User: What surface does this antibody Fv cover on its target, a resolvase HTH domain-containing protein from Lactobacillaceae?

Target: MPVISNNMAKAIKRQRGELNLKVSDLAEQTNLSRFTLYRVLNGTGEYVTDKTYNALNEWLYQKL

Starting Fv: VH: QVQLVQSGAEVKKPGASVKVSCKASGYTEDSLGTHWVRQAPGQGLEWVGWIAYGNGKPFYAQKFRGRVTMTRDTSISTAYMELSRLRSDDTAVYYCARSNFELKGGALDYWGRGTLVTVSS VL: QAVLTQPPSVSGAPGQRVTISCTGSSSNIGAGDYVHWYQQLPGTAPKLLIYGNNKRLSGVPDRFSGSKSGTSASLAITGLQAEDEADYYCQSRASNRRDFVFGGGTQLTVL

The predicted pose of the binder on its target:
Amino acid sequence: MPVISNNMAKAIKRQRGELNLKVSDLAEQTNLSRFTLYRVLNGTGEYVTDKTYNALNEWLYQKL
Amino acid sequence: QVQLVQSGAEVKKPGASVKVSCKASGYTEDSLGTHWVRQAPGQGLEWVGWIAYGNGKPFYAQKFRGRVTMTRDTSISTAYMELSRLRSDDTAVYYCARSNFELKGGALDYWGRGTLVTVSS
Amino acid sequence: QAVLTQPPSVSGAPGQRVTISCTGSSSNIGAGDYVHWYQQLPGTAPKLLIYGNNKRLSGVPDRFSGSKSGTSASLAITGLQAEDEADYYCQSRASNRRDFVFGGGTQLTVL
């Protein structure tokens, strides 16, 4: 299972803040549950499904 | 320090395939993925495609769809680009390059030295 | 495949200022995406100079600067030096914000 690294989680948090998105907005844009997002955003080195990793990685790539 | 070490030069005949490797040394945690960019002799840079680090999902430039396959093996930190049905105008230096989370717009902050692929009849 | 337009060549004398233009369209630069600049010295791989329109990568001299306006971007080099002689490429993303689009490249000659 892929890992959401500390640096990736920080990048997601920074980009969400810059876009002024609530976690619910991020959930809608990534098609992920808020529960999954809170786990990723509050955790360190979280293991996730390929689906979750791809959604977050693609979201970062498009919003950076 | 991240280094991208590419496989050696290749000489191929038209109709053949070539597979180029790109091994990352150093820390890769910040990588969004590996891009492949080619440069024909005396020409500019041309984007071939991109493969995401985490799940290995590829995205190809329209020009190369149907002829290019990108894969990666995270256990040895290596990305691959395979180009099939080679023609003489595929002769180029093929670069791998890394994008990362810290740079706006997916800028390519590290580049391999390139792999010359020569396709001659 | 979309291309960003750059002049094929520019030149300047040591100490002078030169600019390299990068013209796109509403589907790339004009869609609010970032522009990056790469330097390619003869016989070497490209290297990143400017990212995110105007941010210098660590170690890049402050005589290099980038800007973006509307559908165009510009790289400026002041205090031109002999080692600046290279090819320069701009790069942005297509409207899907996934596919990369490079400029055609500009050969800078230092006279």
């Amino acid at each position: 299972m892929p890992v959401i690294s500390n640096n990736m989680a920080k990048a997601i948090k920074r980009q969400r803040g810059e876009l002024n998105l609530k976690v619910s907005d991020l959930a809608e844009q990534t098609n992920l549950s808020r529960f999954t997002l809170y786990r990723v955003l509050n955790g360190t080195g979280e293991y996730v499904t390929d689906k979750t990793y791809n959604a977050l990685n693609e979201w970062l790539y498009q919003k950076l | 320090q991240v280094q991208l070490v590419q496989s050696g030069a290749e000489v191929k005949k038209p109709g053949a395939s070539v597979k180029v490797s790109c091994k990352a040394s150093g820390y890769t945690e910040d990588s969004l993925g590996t891009h492949w960019v080619r440069q024909a002799p005396g020409q500019g840079l041309e984007w071939v495609g991109w493969i995401a680090y985490g799940n290995g999902k590829p995205f190809y430039a329209q020009k190369f769809r149907g002829r290019v396959t990108m894969t990666r093996d995270t256990s040895i930190s290596t990305a691959y680009m395979e180009l099939s049905r080679l023609r003489s105008d595929d002769t180029a230096v093929y670069y791998c390059a890394r994008s990362n989370f810290e740079l706006k717009g997916g800028a390519l902050d590290y580049w391999g030295r390139g792999t010359l692929v020569t396709v001659s009849s | 495949q979309a291309v960003l337009t750059q002049p094929p060549s520019v030149s300047g004398a040591p100490g002078q200022r030169v600019t390299i233009s990068c013209t796109g369209s509403s589907s790339n630069i004009g869609a609010g995406d970032y522009v990056h600049w790469y330097q390619q010295l003869p016989g070497t791989a490209p290297k990143l100079l400017i990212y995110g329109n105007n941010k210098r990568l660590s170690g890049v001299p402050d005589r290099f600067s980038g800007s973006k306006s509307g559908t165009s971007a510009s790289l400026a080099i002041t205090g031109l030096q002999a080692e600046d002689e290279a090819d320069y490429y701009c790069q942005s993303r297509a409207s899907n914000r996934r596919d990369f689009v490079f400029g055609g490249g500009t050969q800078l000659t230092v006279l």

Expert: It covers a mostly helical patch formed by stretches near the two ends of the target chain. All structures and binding outcomes here are a model's computed view of the interface, not measurements. HC and LC mark the binder's heavy and light chains, each numbered sequentially.

User: What does HC W50I do in the first round?

Expert: Predicted binding is improved. The starting Fv cannot be placed reliably on the target, whereas this variant settles with HC Ile50, in CDR-H2, against target Tyr61. A branched hydrocarbon suits an aromatic ring, though there are no earlier contacts to compare. This variant becomes the baseline, the design on which new swaps are made and judged.

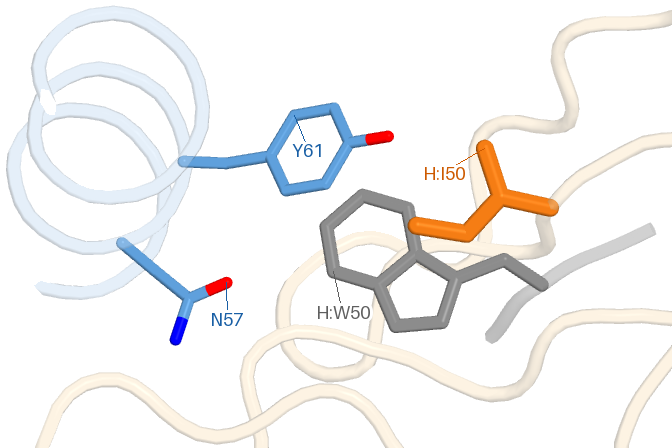
HC W50I, with the old side chain in gray, the new one in orange, and target Asn57 and Tyr61 in blue. In every panel, a dashed line is a polar contact in that particular model; the text counts only contacts that most of the models share.

User: And HC G106D?

Expert: Predicted affinity decreases, so the baseline stays. HC Gly106 in CDR-H3 only grazes target Leu64, and with aspartate the complex has no dependable arrangement. A charge is probably costly beside that nonpolar side chain.

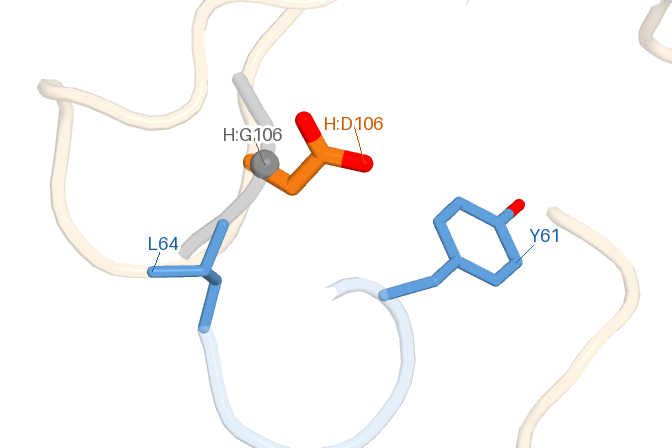
HC G106D beside target Tyr61 and Leu64.

User: What about HC S31D with HC Y53L?

Expert: The pair is expected to reduce affinity and is dropped. In the baseline, HC Ser31 in CDR-H1 makes a backbone hydrogen bond with target Asn57, and HC Tyr53 in CDR-H2 rests against target Tyr53. The variant's placement is uncertain, and the added charge cannot be separated from the lost ring.

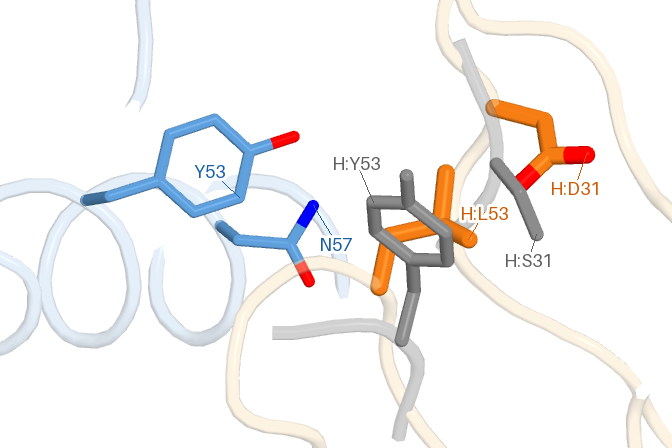
HC S31D and HC Y53L with target Tyr53 and Asn57.

User: How does HC F101Y fare?

Expert: Predicted binding is essentially unchanged. HC Phe101 in CDR-H3 lies against target Asn7, Met8, Ala11 and Leu60, and tyrosine keeps all but Asn7. The shared ring seems to do the packing, with no net benefit from the hydroxyl. The baseline keeps phenylalanine.

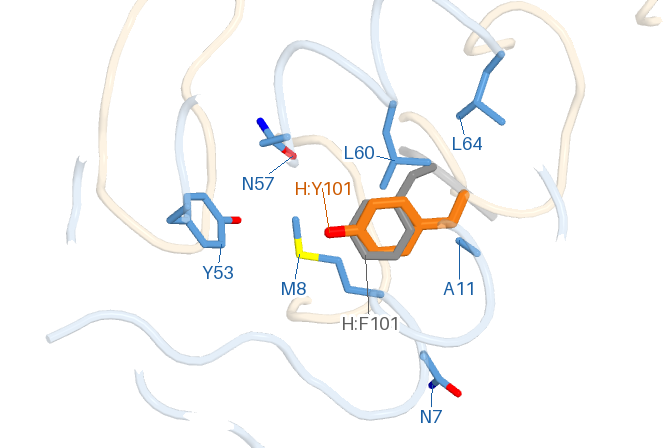
HC F101Y among target residues including Asn7, Met8, Ala11 and Leu60.

User: What happens with HC I50W and HC G106L together?

Expert: Predicted affinity increases, and both enter the baseline. HC Trp50 meets target Tyr61 as isoleucine does, while HC Leu106 reaches target Tyr61 and Leu64, where glycine offers almost nothing. HC Leu32 and LC Phe100 lose contact with Tyr61.

Restoring tryptophan leaves HC G106L as the only difference from the start, so leucine accounts for the gain over that design, plausibly by filling a nonpolar gap. Whether tryptophan beats isoleucine alongside it is untested.

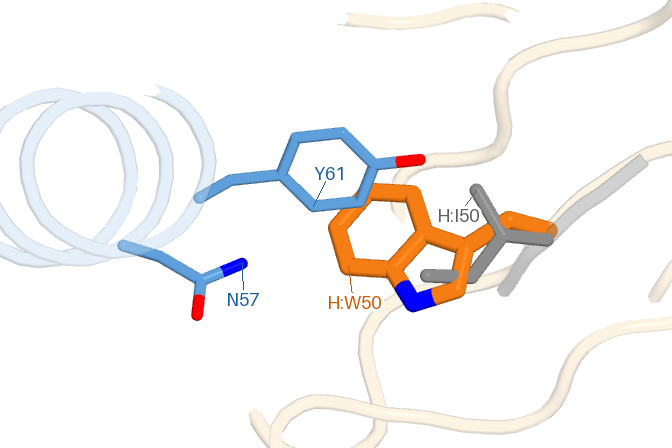
HC I50W near target Asn57 and Tyr61, with the old binder laid onto the new pose.

User: And HC L32Y plus HC N55Y?

Expert: Predicted binding is reduced, and neither is kept. HC Leu32 in CDR-H1 contacts target Leu60, but tyrosine there finds no stable partner. In CDR-H2, HC Tyr55 trades asparagine's hydrogen bond and packing with target Asn54 for contact with target Pro2 and Tyr53. HC His35 and LC Arg98 also let go of target Tyr61, and the salt bridge from HC Lys57 to target Glu58 breaks. Either bulky ring could be disturbing the fit.

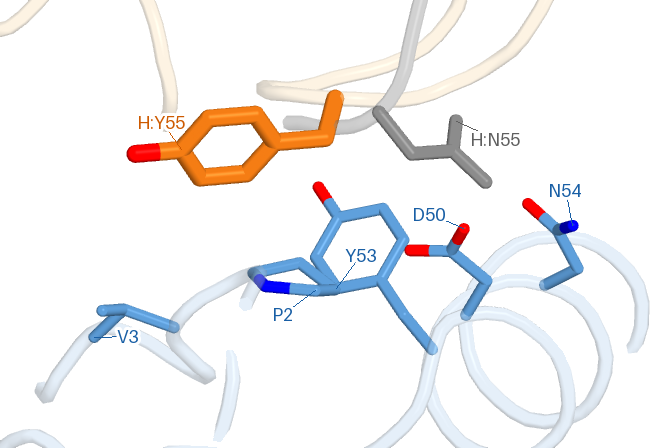
HC N55Y with target residues including Pro2, Tyr53 and Asn54.

User: What does HC Y53D do alone?

Expert: It is expected to enhance affinity and joins the baseline. By this round HC Tyr53 has no consistent contact, and aspartate only brushes target Tyr53. Elsewhere, HC Leu32 regains target Tyr61, HC Asn55 hydrogen-bonds to target Asp50, and LC Arg97 bonds to the backbone of target Leu64, although the HC Lys57 salt bridge is lost. Replacing an idle ring with a small polar group may let the loops seat better.

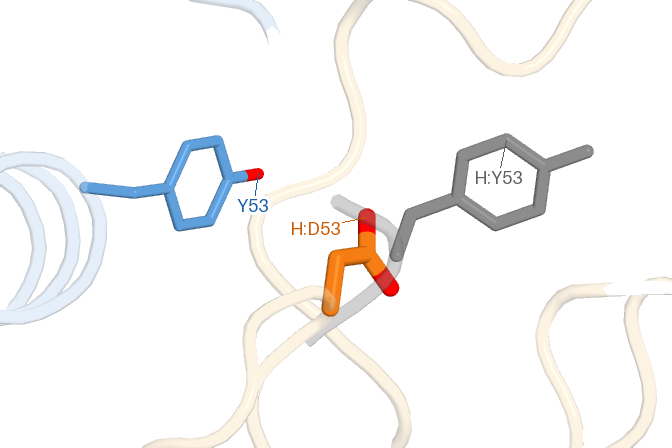
HC Y53D beside target Tyr53.

User: How about HC F101I with LC R98K?

Expert: Predicted binding is improved, and both carry forward. The smaller HC Ile101 keeps target Asn7 and Met8 but gives up Ala11. LC Lys98 in CDR-L3 retains arginine's backbone hydrogen bond with target Tyr61 and adds packing against Gln62.

HC Asp30 now hydrogen-bonds to target Ser5 and leans on Asn7, and HC Asn55 nestles against target Asn54. Hydrogen bonds from HC Tyr27 to target Asn7 and HC Asn55 to target Asp50 disappear, as does a salt bridge from HC Glu102 to target Arg14. Neither swap can take sole credit.

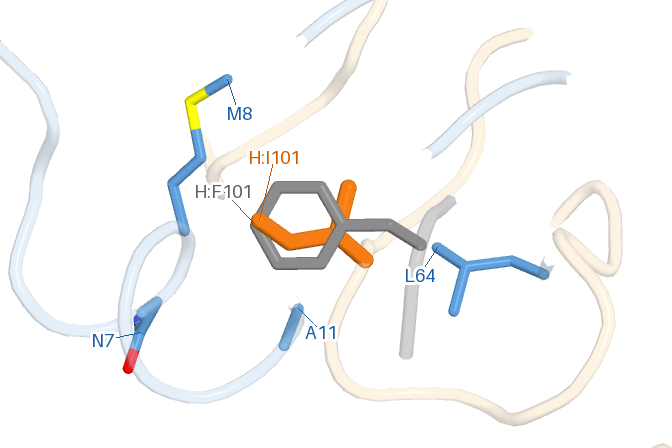
HC F101I with target Asn7, Met8, Ala11 and Leu64.

User: What comes of LC R93Y and LC R97H?

Expert: Predicted affinity decreases sharply, and the baseline stands. These CDR-L3 arginines hydrogen-bond to the target's backbone, LC Arg93 at Tyr61 and LC Arg97 at Gln62 and Leu64. The variant has no reliable docking position. Long, positive donors suit the exposed carbonyls at a helix end, and rigid rings probably reach them poorly.

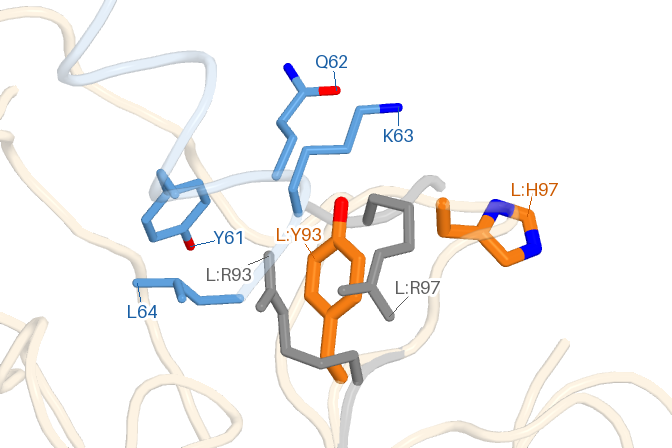
LC R93Y and LC R97H near target Tyr61 through Leu64, with the variant laid onto the baseline pose.

User: And HC L32S with LC R93S?

Expert: Predicted binding is greatly reduced, so both are discarded. HC Leu32 sits against target Asn57, Leu60 and Tyr61, with a backbone hydrogen bond to Asn57, while LC Arg93 holds the Tyr61 backbone. With the serines, no convincing complex forms in the model. Serine has neither leucine's nonpolar bulk nor arginine's reach, and either loss could matter.

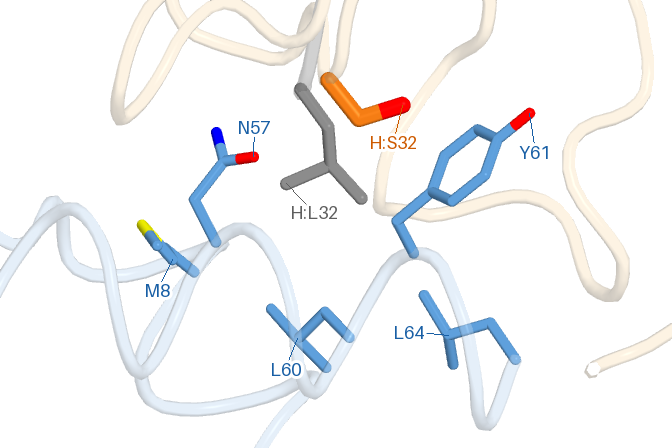
HC L32S near target Asn57, Leu60 and Tyr61, overlaid on the baseline pose.

User: What about HC L32E by itself?

Expert: This swap is expected to reduce affinity strongly and is not kept. Leucine's contacts with target Asn57, Leu60 and Tyr61 give way to an uncertain placement of the whole Fv. The likely cause is the cost of burying a carboxylate against a largely hydrophobic patch.

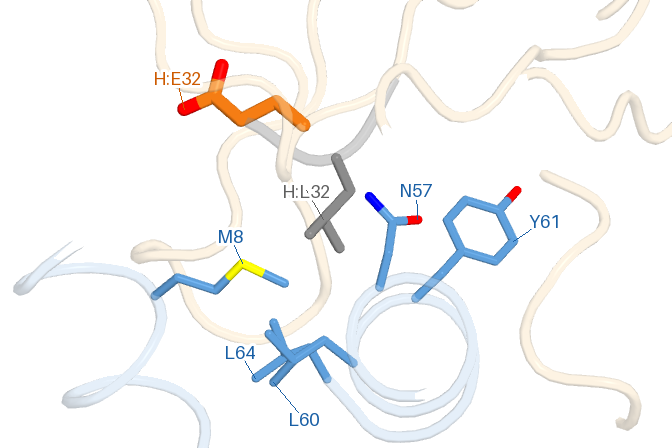
HC L32E near target Asn57, Leu60 and Tyr61, overlaid on the baseline pose.

User: How does HC E102N do?

Expert: Predicted affinity decreases, so glutamate stays. HC Glu102 in CDR-H3 touches and hydrogen-bonds to target Asn7, whereas asparagine bonds to target Arg14. HC Tyr27 picks up Asn7, but HC Asp30 loses target Ser5 and Asn7, and HC Asn55 loses its packing with target Asn54. The longer, charged side chain may hold this edge in better register.

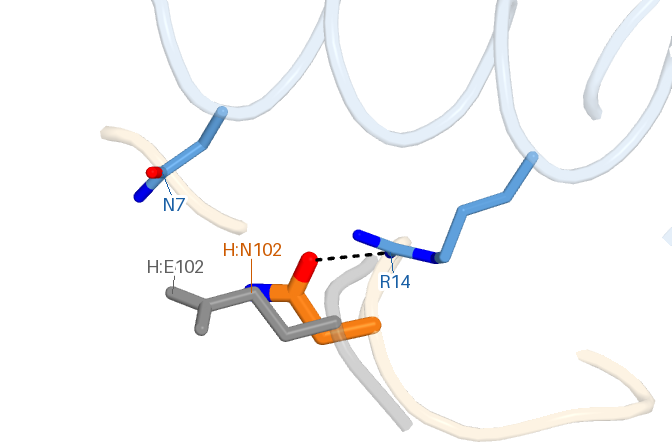
HC E102N with target Asn7 and Arg14.

User: And HC N55G combined with LC R93K?

Expert: Predicted binding is much reduced, leaving the baseline as it is. The Fv shifts, and the backbone hydrogen bond at HC position 55 moves from target Asn54 to Tyr53. LC Lys93 bonds to the backbone of target Gln62 and Leu64 as well as Tyr61. HC Glu29 and Ser31 gain backbone bonds with target Asn7, while HC Asp30 loses its contacts and HC Leu32 its bond to target Asn57. The new bonds apparently fail to compensate for the displaced fit.

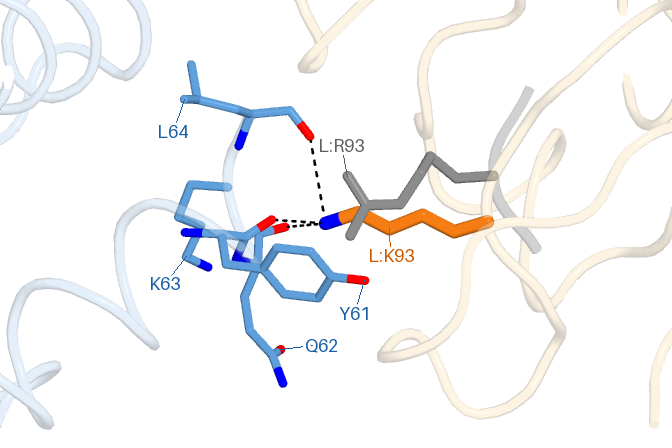
LC R93K with target Tyr61, Gln62, Lys63 and Leu64.

User: What does HC E102K do?

Expert: Predicted affinity decreases steeply, and the swap is dropped. Lysine hardly reaches target Asn7, glutamate's hydrogen-bond partner. HC Asp30 disengages and HC Leu32 loses its bond to target Asn57, though HC Trp50 gains contact there. Since a positive residue fares worse than neutral asparagine, repulsion from nearby target Arg14 is a reasonable inference.

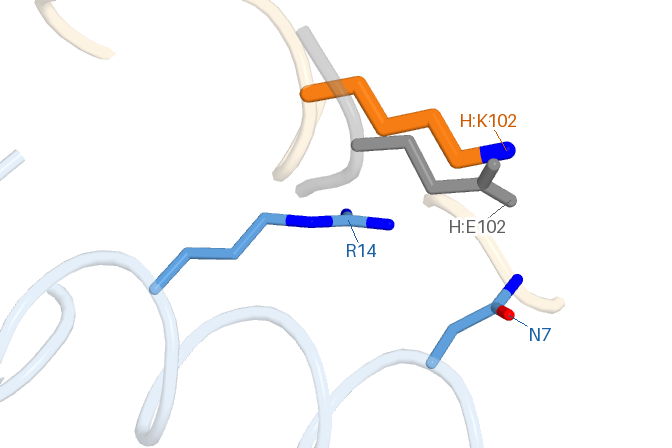
HC E102K with target Asn7 and Arg14.

User: How about HC L32I with LC F100E?

Expert: Together they are expected to reduce affinity greatly, and neither is retained. HC Ile32 keeps only the packing against target Asn57. In CDR-L3, LC Glu100 replaces phenylalanine's packing against target Tyr61 with a hydrogen bond, while HC His35 leaves that ring and HC Asp30 loses its contacts. New interactions with target Tyr53, and a salt bridge from HC Lys104 to target Glu18, seem a poor exchange for nonpolar cover around Tyr61.

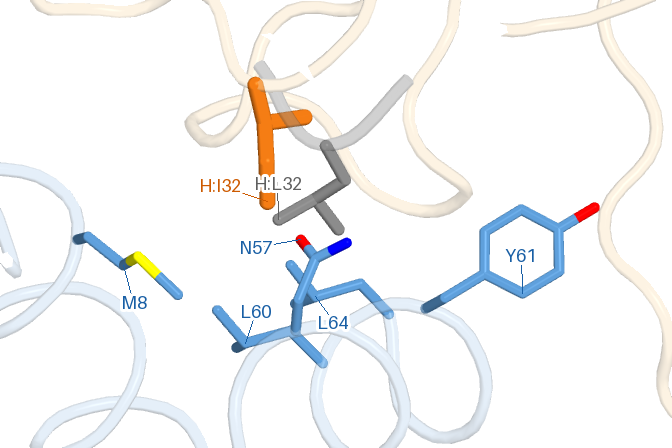
HC L32I among target Met8, Asn57, Leu60, Tyr61 and Leu64.

User: And HC L32I with HC G54T?

Expert: Predicted binding is strongly reduced, so the baseline holds. Here HC Ile32 preserves most of leucine's contacts, losing only the packing against target Asn57. HC Gly54 in CDR-H2 skims target Tyr53 and Asn54, while threonine presses on the former and hydrogen-bonds to the latter. Meanwhile, bonds from HC Asp30, Asn55 and Lys57 to target Ser5, Asn54 and Glu58, respectively, are lost. Both new residues branch close to the backbone and might strain their loops, but neither is tested alone.

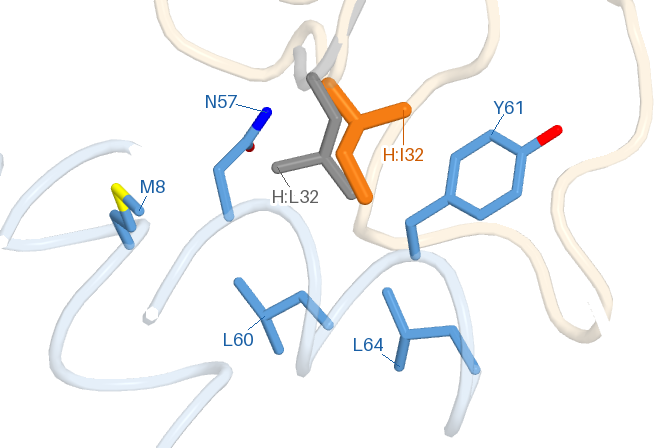
HC L32I beside target Met8, Asn57, Leu60, Tyr61 and Leu64.

User: Which design comes out best overall?

Expert: The baseline from round eight, whose predicted binding is greatly improved over the start, with a confidently modelled interface. It carries HC Y53D, HC F101I, HC G106L and LC R98K.

Its sequence: VH: QVQLVQSGAEVKKPGASVKVSCKASGYTEDSLGTHWVRQAPGQGLEWVGWIADGNGKPFYAQKFRGRVTMTRDTSISTAYMELSRLRSDDTAVYYCARSNIELKGLALDYWGRGTLVTVSS VL: QAVLTQPPSVSGAPGQRVTISCTGSSSNIGAGDYVHWYQQLPGTAPKLLIYGNNKRLSGVPDRFSGSKSGTSASLAITGLQAEDEADYYCQSRASNRKDFVFGGGTQLTVL

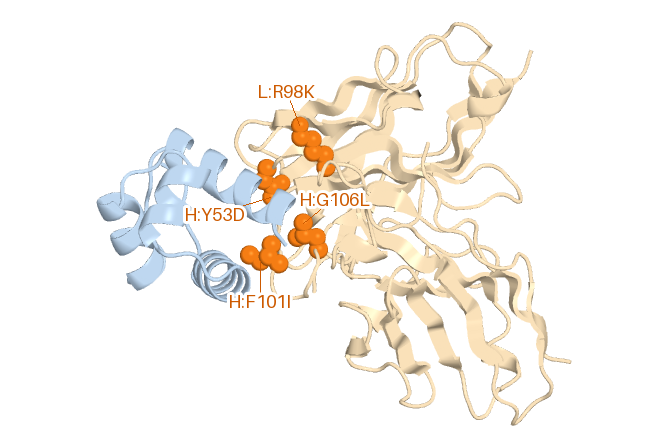
The whole complex, with the target in pale blue, the binder in pale orange and side chains that differ from the start as orange spheres.

User: What does this target want from a binder?

Expert: The predictions favor nonpolar and aromatic cover around target Tyr61, Leu60 and Leu64, supplied by HC Leu32, His35, Trp50, Phe59 and Leu106 and LC Phe100. Beside it, they favor long, positive donors at LC Arg93 and Arg97 for the target's terminal backbone, with LC Lys98 against Gln62, though these positions are only varied in paired swaps.

Around target Ser5, Asn7 and Met8, the favored design has acidic HC Asp30 and Glu102 and a hydrophobic residue at HC 101. In CDR-H2, it has small residues at HC 53 and 54, HC Asn55 against target Asn54, and HC Lys57 opposite target Glu58.

The predictions argue against acids at HC 32 or 106, a positive charge at HC 102, and trading the packing around target Tyr61 for extra polar contacts.